The target is a thioredoxin family protein from the Haloarculaceae, a family of salt-loving archaea, and the sequence shown may be just one domain of it. The binding site combines nonpolar helix faces with short strands and loops that offer charged side chains and exposed backbone.

Target sequence: MDADAAADSGALLDRLLDEAVVEPATEGDRLRLTDGFTDRLDAVRTTVEDLDSSALREHVSAVVDDAAEVDALVDAGDHDEALLVGYLAVAESVQSFTHADRLRVLPVVDALCREPPAAHGSPAAFTPVHGDRLPFLLRVHPEAVVYIWLDDCRDCDEMRTTLDELYHEAPDDIAFFSVYGPDSPRLLKERFEVPGGPATLFVHGGTVDARLYGSQYESVIESELQTLRAMASA

The starting design is an 81-residue minibinder with three helices: MKHLSSKFQFAKSVLKKLNIDENDEKSERAKAVIALFKKRFERLYEKYGDEDEEDLSEEERKEVREFFNEFNTFILVFYRR

The predicted pose of the binder on its target:
């Protein structure tokens, strides 16, 4: 409650605008990263590329107090350096952001660096992300639900409707991500055992604990979420 | 595909709620960004609000898809509860 209230009262978009991370594009009625922030991304990337493992950990420790959060970021960065660079660039630009704020805006920053992920099939409570970002995201969000979907898929339409009925908003304690499967088919098949969709992954401790394939009843989805919460509390 | 109308109605309801809360503490810059999304929404809704997605050209489908990709990615991050 307090973290959401602080983020909502401070308006994450307001901070990104005030600190010149993002701006309205002069053409196309779109949001874009500023040139200044893009330059910062490049500078941070160069710095990170030059650091050995112990120096990188020291660098991350300067922006995050909690040792477990440092460990997760360093580990996640080993799997996806670009998102770690984005995280550190946000930390430099918006010093008032907490670790949670930085993680919350990171998919937005990533989407603006490249292109927004396909999201037209995403349930409303789920944050659309590119599938190739899951190795990072699932390491910094140890409890997560990942919904994977594709176009021209009746079961995906049914599952999305079910998820929209169940979850009007993302919970505070479990990250909800959605992924358009066709953009990352090899990674999803080989790393996450998802050869098609829809699929729903329940992630605890950075590892997939349960997989649901196809359209599912609300009671099945809720049972798996409750199991995940019980594991997180143990 | 036939859910294009429901996607537009959902986006309309979200954007309307943001407009009704004009007395909240959003900055003028944030309100300007919301207005950009409203402008894009109104243009697309006028053109495609009653269409099936499969009847759109590839270019028209890309236009609609880009809006919803940005709306879902940006609006939900900043304004979901």
């Amino acid at each position: 409650m307090d973290a959401d209230a602080a983020a909502d009262s401070g308006a994450l978009l307001d901070r990104l605008l005030d600190e010149a991370v993002v701006e309205p594009a002069t053409e196309g009625d779109r949001l874009r990263l500023t040139d200044g922030f893009t330059d910062r991304l490049d500078a941070v990337r160069t710095t990170v590329e030059d650091l050995d493992s112990s120096a990188l950990r020291e660098h991350v420790s300067a922006v995050v107090d909690d040792a477990a959060e440092v460990d997760a970021l360093v580990d996640a960065g080993d799997h996806d350096e670009a998102l770690l660079v984005g995280y550190l660039a946000v930390a430099e630009s918006v010093q008032s952001f907490t670790h949670a704020d930085r993680l919350r805006v990171l998919p937005v920053v990533d989407a603006l660096c490249r292109e927004p992920p396909a999201a037209h099939g995403s349930p409303a409570a789920f944050t659309p992300v590119h599938g190739d970002r899951l190795p990072f995201l699932l390491r910094v969000h140890p409890e997560a639900v990942v919904y994977i979907w594709l176009d021209d898929c009746r079961d995906c339409d049914e599952m999305r409707t079910t998820l929209d009925e169940l979850y009007h908003e993302a919970p505070d304690d479990i990250a909800f991500f959605s992924v358009y499967g066709p953009d990352s088919p090899r990674l999803l098949k080989e790393r996450f055992e998802v050869p098609g969709g829809p699929a729903t992954l329940f992630v605890h401790g950075g590892t997939v604990d349960a997989r649901l394939y196809g359209s599912q009843y609300e009671s099945v989805i809720e049972s798996e979420l409750q199991t995940l919460r019980a594991m997180a509390s143990a | 595909m036939k859910h294009l109308s429901s996607k537009f109605q959902f986006a309309k309801s979200v954007l309307k709620k943001l407009n009704i809360d004009e007395n909240d503490e959003k900055s003028e810059r944030a309100k300007a960004v919301i207005a950009l999304f409203k402008k894009r929404f109104e243009r697309l809704y006028e053109k495609y609000g009653d269409e099936d997605e499969e009847d759109l050209s590839e270019e028209e489908r890309k236009e609609v898809r880009e809006f919803f990709n940005e709306f879902n990615t940006f609006i939900l991050v900043f304004y979901r509860r």

Nothing here has been tested in an assay, so all structures and effects on binding are a model's predictions. Each variant is made from the running best and compared with it, and every replacement is in the binder.

## Tyrosines in two helices

What happens when F10Y in helix 1 is combined with R40Y in helix 2? Predicted binding is sharply reduced, and the starting design remains the running best.

Originally, binder F10 rests on target A124, while binder R40 lies against target D29, near the similarly charged target R30. The model cannot place the variant on the target with confidence, so there are no new contacts to interpret, and neither replacement can be singled out.

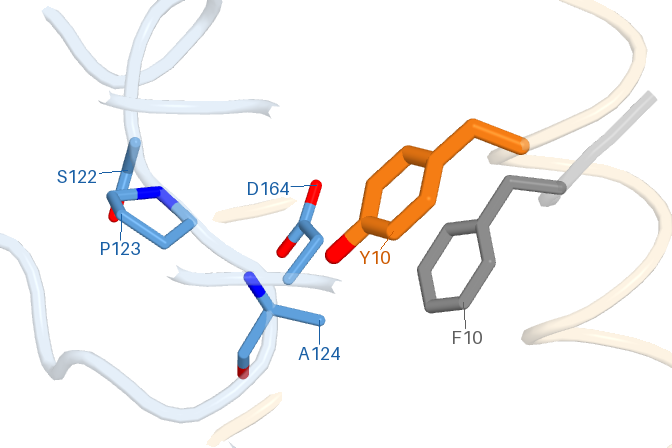
F10Y near target S122, P123, A124 and D164, with the old side chain gray, the new one orange and target residues blue. In every panel, a dashed line is a polar contact in that particular model; a bond that most other predictions lack is treated as absent in the text.

## A ring at position 65

How does R65Y, in helix 3, fare? It comes out far ahead in the prediction and becomes the running best.

The arginine lies against target H120, whereas the tyrosine covers both A119 and H120. A flat, uncharged ring plausibly fits this loop better than a flexible, charged chain. The pose also shifts: binder H3 gains a hydrogen bond to the backbone of target H120 and contact with target R160. Binder K7 now bonds to the backbone of target A119, while binder N69 and N72 let go of it. Part of the gain may come from this reseating.

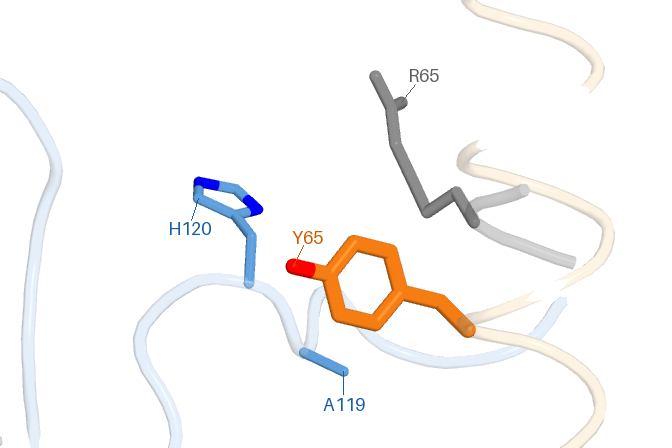
R65Y beside target A119 and H120.

## Helix 3 and the last residue

Do K62S in helix 3 and R81K at the C-terminus make a difference? Predicted binding is essentially unchanged, and neither is kept.

Binder K62 only grazes target E115, and serine finds no lasting partner. At binder position 81, lysine keeps the backbone hydrogen bond to target R104 and the contact with D172, but loses a backbone-to-backbone bond to D172 and the contact with D173. Those tail contacts appear to count for little.

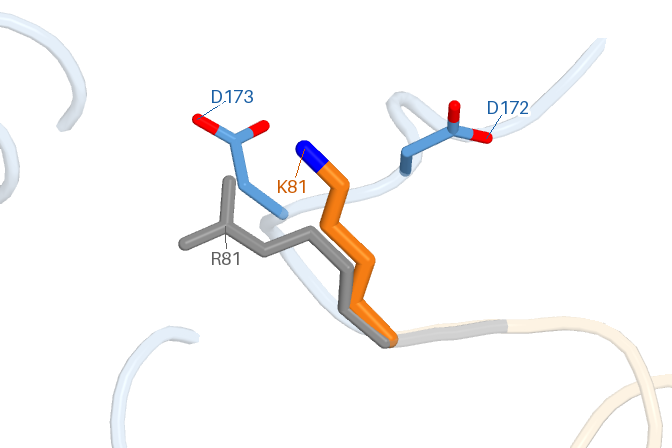
R81K beside target D172 and D173.

## One longer side chain, one shorter

What about A30Q in helix 2 together with N72S in helix 3? Predicted affinity increases, and this variant becomes the running best, carrying Y65, Q30 and S72 forward.

Binder A30 hardly reaches target L13 and D14. Glutamine lies along target G10, L13 and D14, hydrogen bonding to the G10 backbone and to D14. Its length and amide tip seem suited to this partly polar helix face. At binder position 72, serine stays against target T127 but gives up asparagine's bonds to the backbone of A124 and F126. Binder F78 also gains a backbone bond with target G10. The contacts suggest Q30 as the source of the gain, but it is not tested separately.

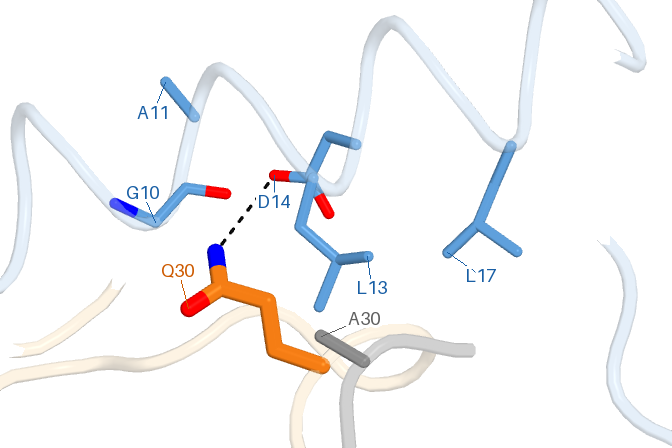
A30Q with target G10, A11, L13, D14 and L17.

## Isoleucine and proline

How does the design respond to T73I in helix 3 with R81P at the C-terminus? The prediction puts it about level, so the running best stands.

Binder T73 sits against target P107, V108 and A111, and the more hydrophobic isoleucine adds T127. Proline at binder position 81 touches target D172 but lacks arginine's backbone bonds to R104 and D172, and binder R80 loses its bond to D172 too. A gain and a loss may cancel, or both may be small.

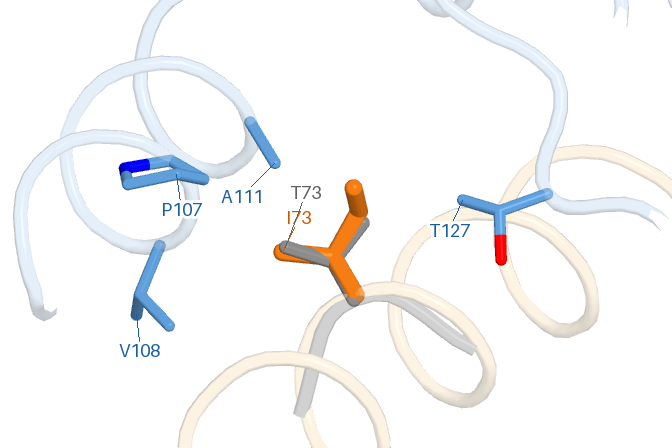
T73I among target P107, V108, A111 and T127.

## An amide at position 3

What does H3Q do at the start of helix 1? Predicted affinity holds steady, and the replacement is not adopted.

The histidine hydrogen bonds to target R160 and the backbone of target H120. Glutamine still leans on R160 but makes neither bond. These bonds therefore seem dispensable, perhaps because water can satisfy the same groups.

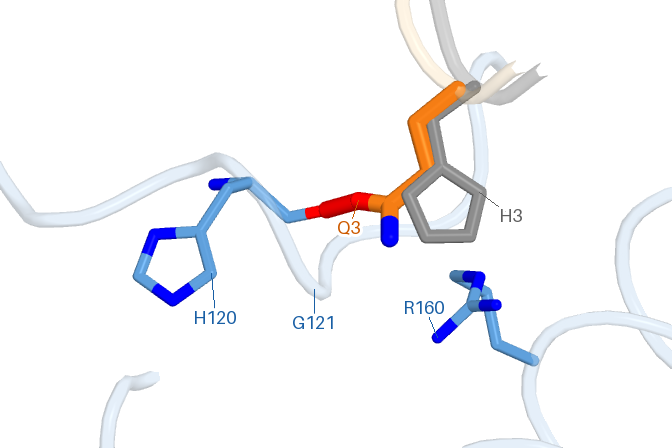
H3Q near target H120, G121 and R160.

## Positions 66 and 79

Does E66R in helix 3, paired with Y79F in the tail, change the picture? The variant is neither superior nor inferior by the score, and is set aside.

Binder E66 forms a salt bridge with target R30 and touches P116. Arginine puts a positive charge near target R30 but pairs with target E115, which may compensate. Binder Y79 only brushes target G10 and L13, and phenylalanine makes no persistent contact. Elsewhere, binder K39 loses its salt bridge to target D29 and binder R43 its bond to the backbone of target G28, with no evident net cost.

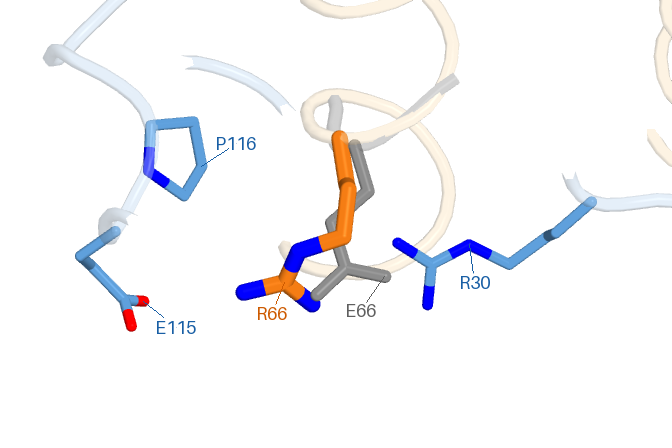
E66R with target R30, E115 and P116.

## Two conservative replacements

What follows from F10Y in helix 1 and R29K in helix 2? Predicted binding stays about the same, and neither is carried forward.

Like the phenylalanine, binder Y10 lies against target A124, A125, H168 and E169. Like the arginine, binder K29 rests on target L17 and forms a salt bridge with D18. Each preserves the feature that probably matters: a ring at one position, a long, positively charged chain at the other.

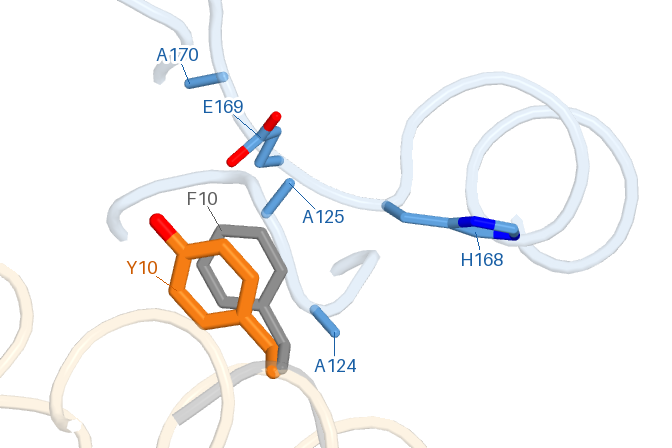
F10Y with target A124, A125, H168, E169 and A170.

## Glutamate at 6, lysine at 29

And if R29K is paired with S6E in helix 1? The computed effect is neutral, leaving the running best in place.

Binder K29 again keeps arginine's contacts with target L17 and D18. Binder S6 scarcely meets target A124 and D164, while glutamate reaches D164, bringing two negative charges together. Any repulsion seems mild or is offset by the added contact.

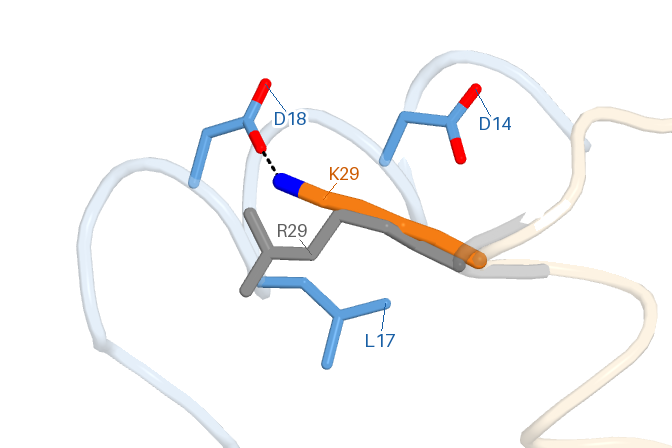
R29K beside target D14, L17 and D18.

## Tryptophan and asparagine

How do H3W in helix 1 and R40N in helix 2 fare together? Predicted affinity decreases, and both are dropped.

Binder W3 gives up histidine's contact with target R160 and settles against A119, H120 and S122, bonding to the backbone of A119 and S122. Binder K7 loses its bonds to those two residues and turns to target A124 and F126. Meanwhile, binder N40 hardly reaches target D29 and R30, which the arginine lay against. The cost could come from displacing K7, shortening position 40, or both.

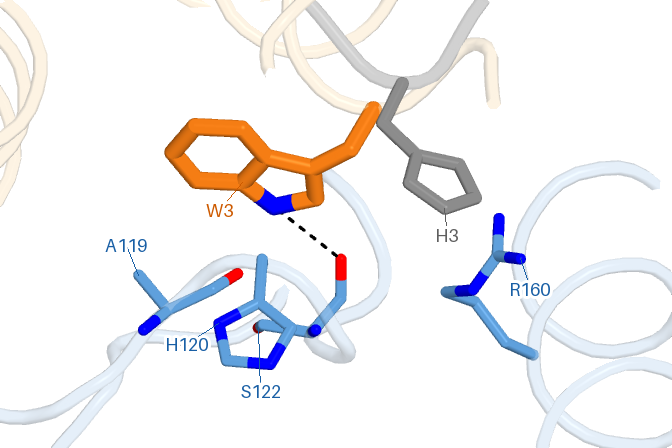
H3W with target A119, H120, S122 and R160.

## Charge reversal at position 66

What does E66R do alone? Predicted binding is effectively unchanged, so the running best keeps E66.

The binder trades a salt bridge to target R30, and contact with P116, for a salt bridge to target E115. With partners of both signs within reach, this position apparently accepts either charge.

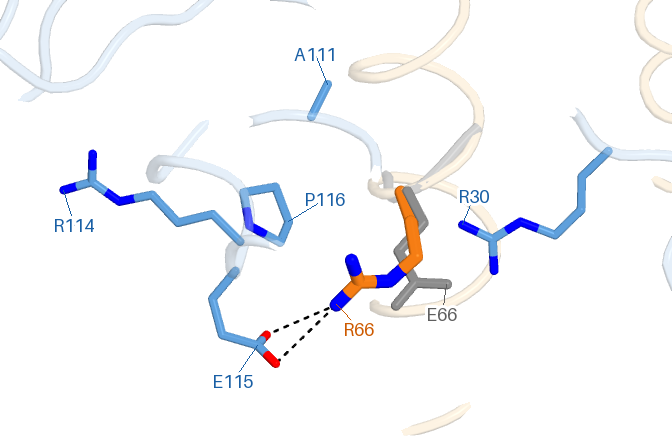
E66R among target R30, A111, R114, E115 and P116.

## Glutamates at 6 and 29

What happens when S6E is combined with R29E? The pair is computed to be strongly unfavorable and is discarded.

Binder E29 still touches target L17, but the salt bridge with D18 becomes a meeting of like charges. The pose shifts, leaving binder E6 just brushing target R160, while binder H3 loses R160 and binder K7 loses its bond to target A119. The neutral variant with S6E and R29K differs from this one only at position 29. That points to E29, most likely through repulsion from target D18.

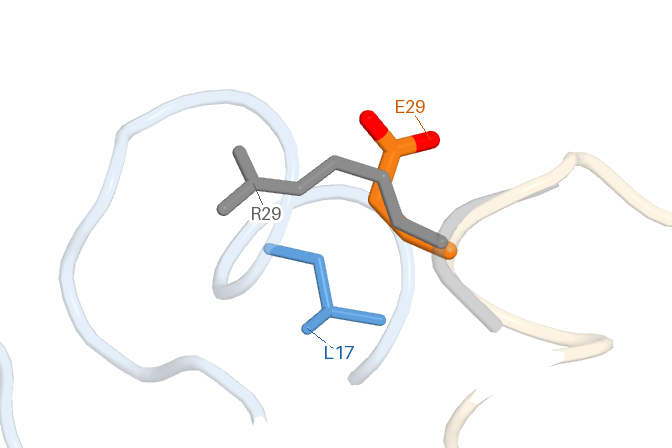
R29E near target L17, with the old binder laid onto the new pose.

## Positions 7 and 79

How does K7Y in helix 1 fare with Y79H in the tail? The variant comes out behind in the prediction and is not kept.

Binder Y7 retains lysine's bonds to the backbone of target A119 and S122 and its contact with A124, and also presses against S122. Binder H79 loses tyrosine's faint touch on target G10 and L13. These local changes do not explain the decline well. Losses elsewhere may contribute: binder F10 leaves target H168, and binder F78 and R80 lose backbone bonds to target G10 and R104, respectively.

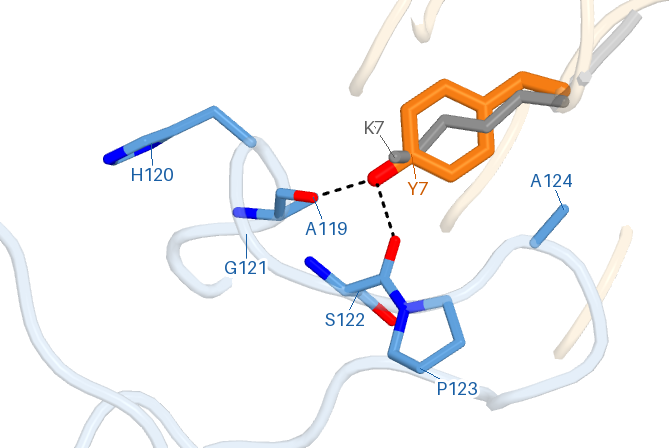
K7Y along the target loop from A119 to A124.

## Where helix 3 meets the tail

What is the effect of L76Y with R80V? Predicted binding is reduced, and the running best stays.

Binder L76 nestles against target H141 and F177. Tyrosine keeps H141 but exchanges F177 for T127 and A175. Valine at binder position 80 loses arginine's hydrogen bond to target D172 and its contacts with D172 and A175. Both positions keep their backbone bonds to target R104. A poorer fit for the polar ring, or the shorter reach of valine, could account for the decline.

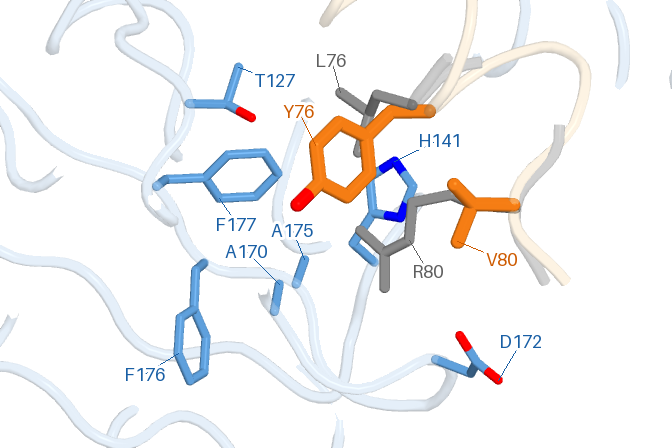
L76Y and R80V with target T127, H141, D172, A175 and F177.

## A ring at position 69

Does N69Y, in helix 3, alter the outcome? It comes out about even in the prediction and is not taken forward.

The asparagine touches target P116, while tyrosine spreads over A111, P116 and P117. Aromatic rings often sit well against proline, yet the wider contact brings no predicted gain. Binder E66 also ends up near the negative charge of target E115, a possible offset.

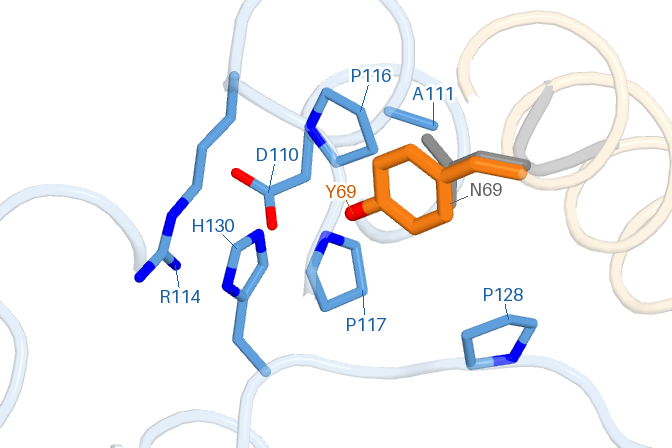
N69Y with target A111, P116, P117 and nearby residues.

## A hydroxyl at position 10

What does F10Y do by itself? Predicted affinity is much the same, and F10 is retained.

Both rings contact target A124, A125, H168 and E169, so the hydroxyl seems to add little. This casts suspicion on R40Y in the first variant, although that variant was built on the starting design, with a different pose.

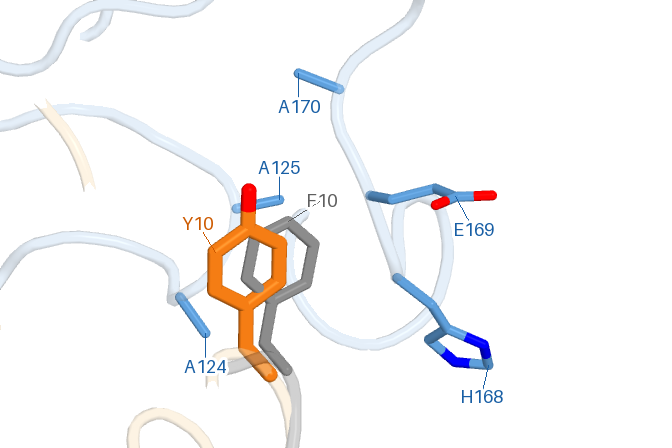
F10Y beside target A124, A125, H168, E169 and A170.

## Leucine at position 69

How does N69L compare? Predicted binding shows no clear change, and the replacement is not kept.

Leucine extends asparagine's contact with target P116 to A111, P117 and P128. Binder S72 gains a hydrogen bond to target T127, but binder H3, K7 and R80 lose bonds to target R160, A119 and D172, respectively. As with tyrosine, covering more of this patch does not translate into a predicted benefit.

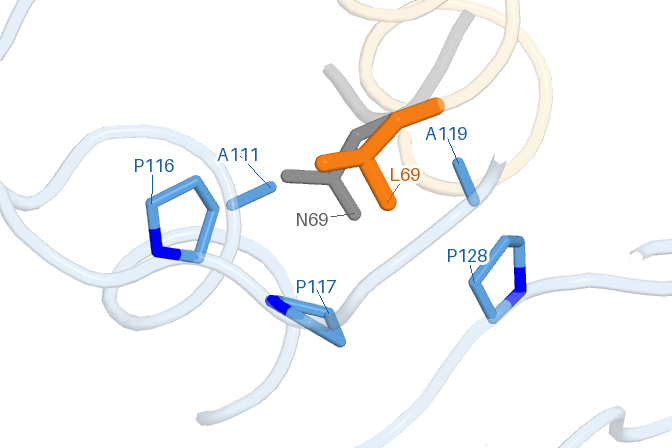
N69L with target A111, P116, P117, A119 and P128.

## The resulting design

The best design overall carries A30Q, R65Y and N72S. It comes out far ahead of the start in the prediction, with a confidently modelled interface.

Final sequence: MKHLSSKFQFAKSVLKKLNIDENDEKSERQKAVIALFKKRFERLYEKYGDEDEEDLSEEERKEVYEFFNEFSTFILVFYRR

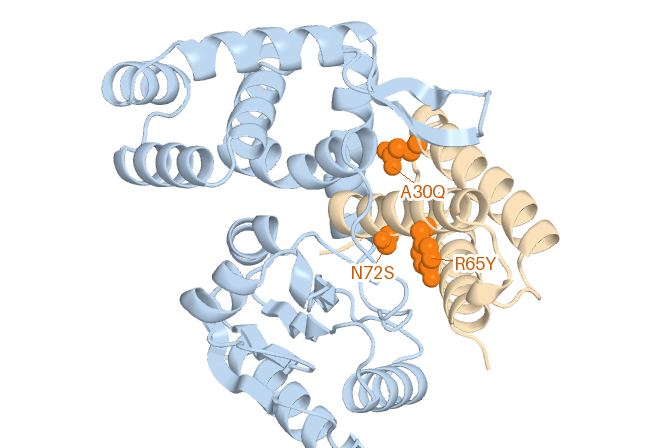
The final complex, with the target pale blue, the binder pale orange and side chains that differ from the start as orange spheres.

## What this target wants from a binder

The predictions favor tyrosine at binder position 65, against target A119 and H120, and a long, positively charged side chain at binder position 29, beside target L17 and D18. They also favor binder Q30 and S72 as a pair, with the glutamine bonding to target G10 and D14.

The modelled nonpolar core sets binder V33, F74, V77 and F78 against a target surface that includes L13, L16, L31 and V108, though these binder residues are never varied. Around it, binder position 10 accepts phenylalanine or tyrosine, and position 66 either charge. Larger side chains at binder position 69 bring no predicted advantage.

Above all, the predictions argue against a negative charge at binder position 29. More tentatively, since the unfavorable replacements come in pairs, they favor keeping binder K7, R40, L76, Y79 and R80, and avoiding tryptophan at position 3.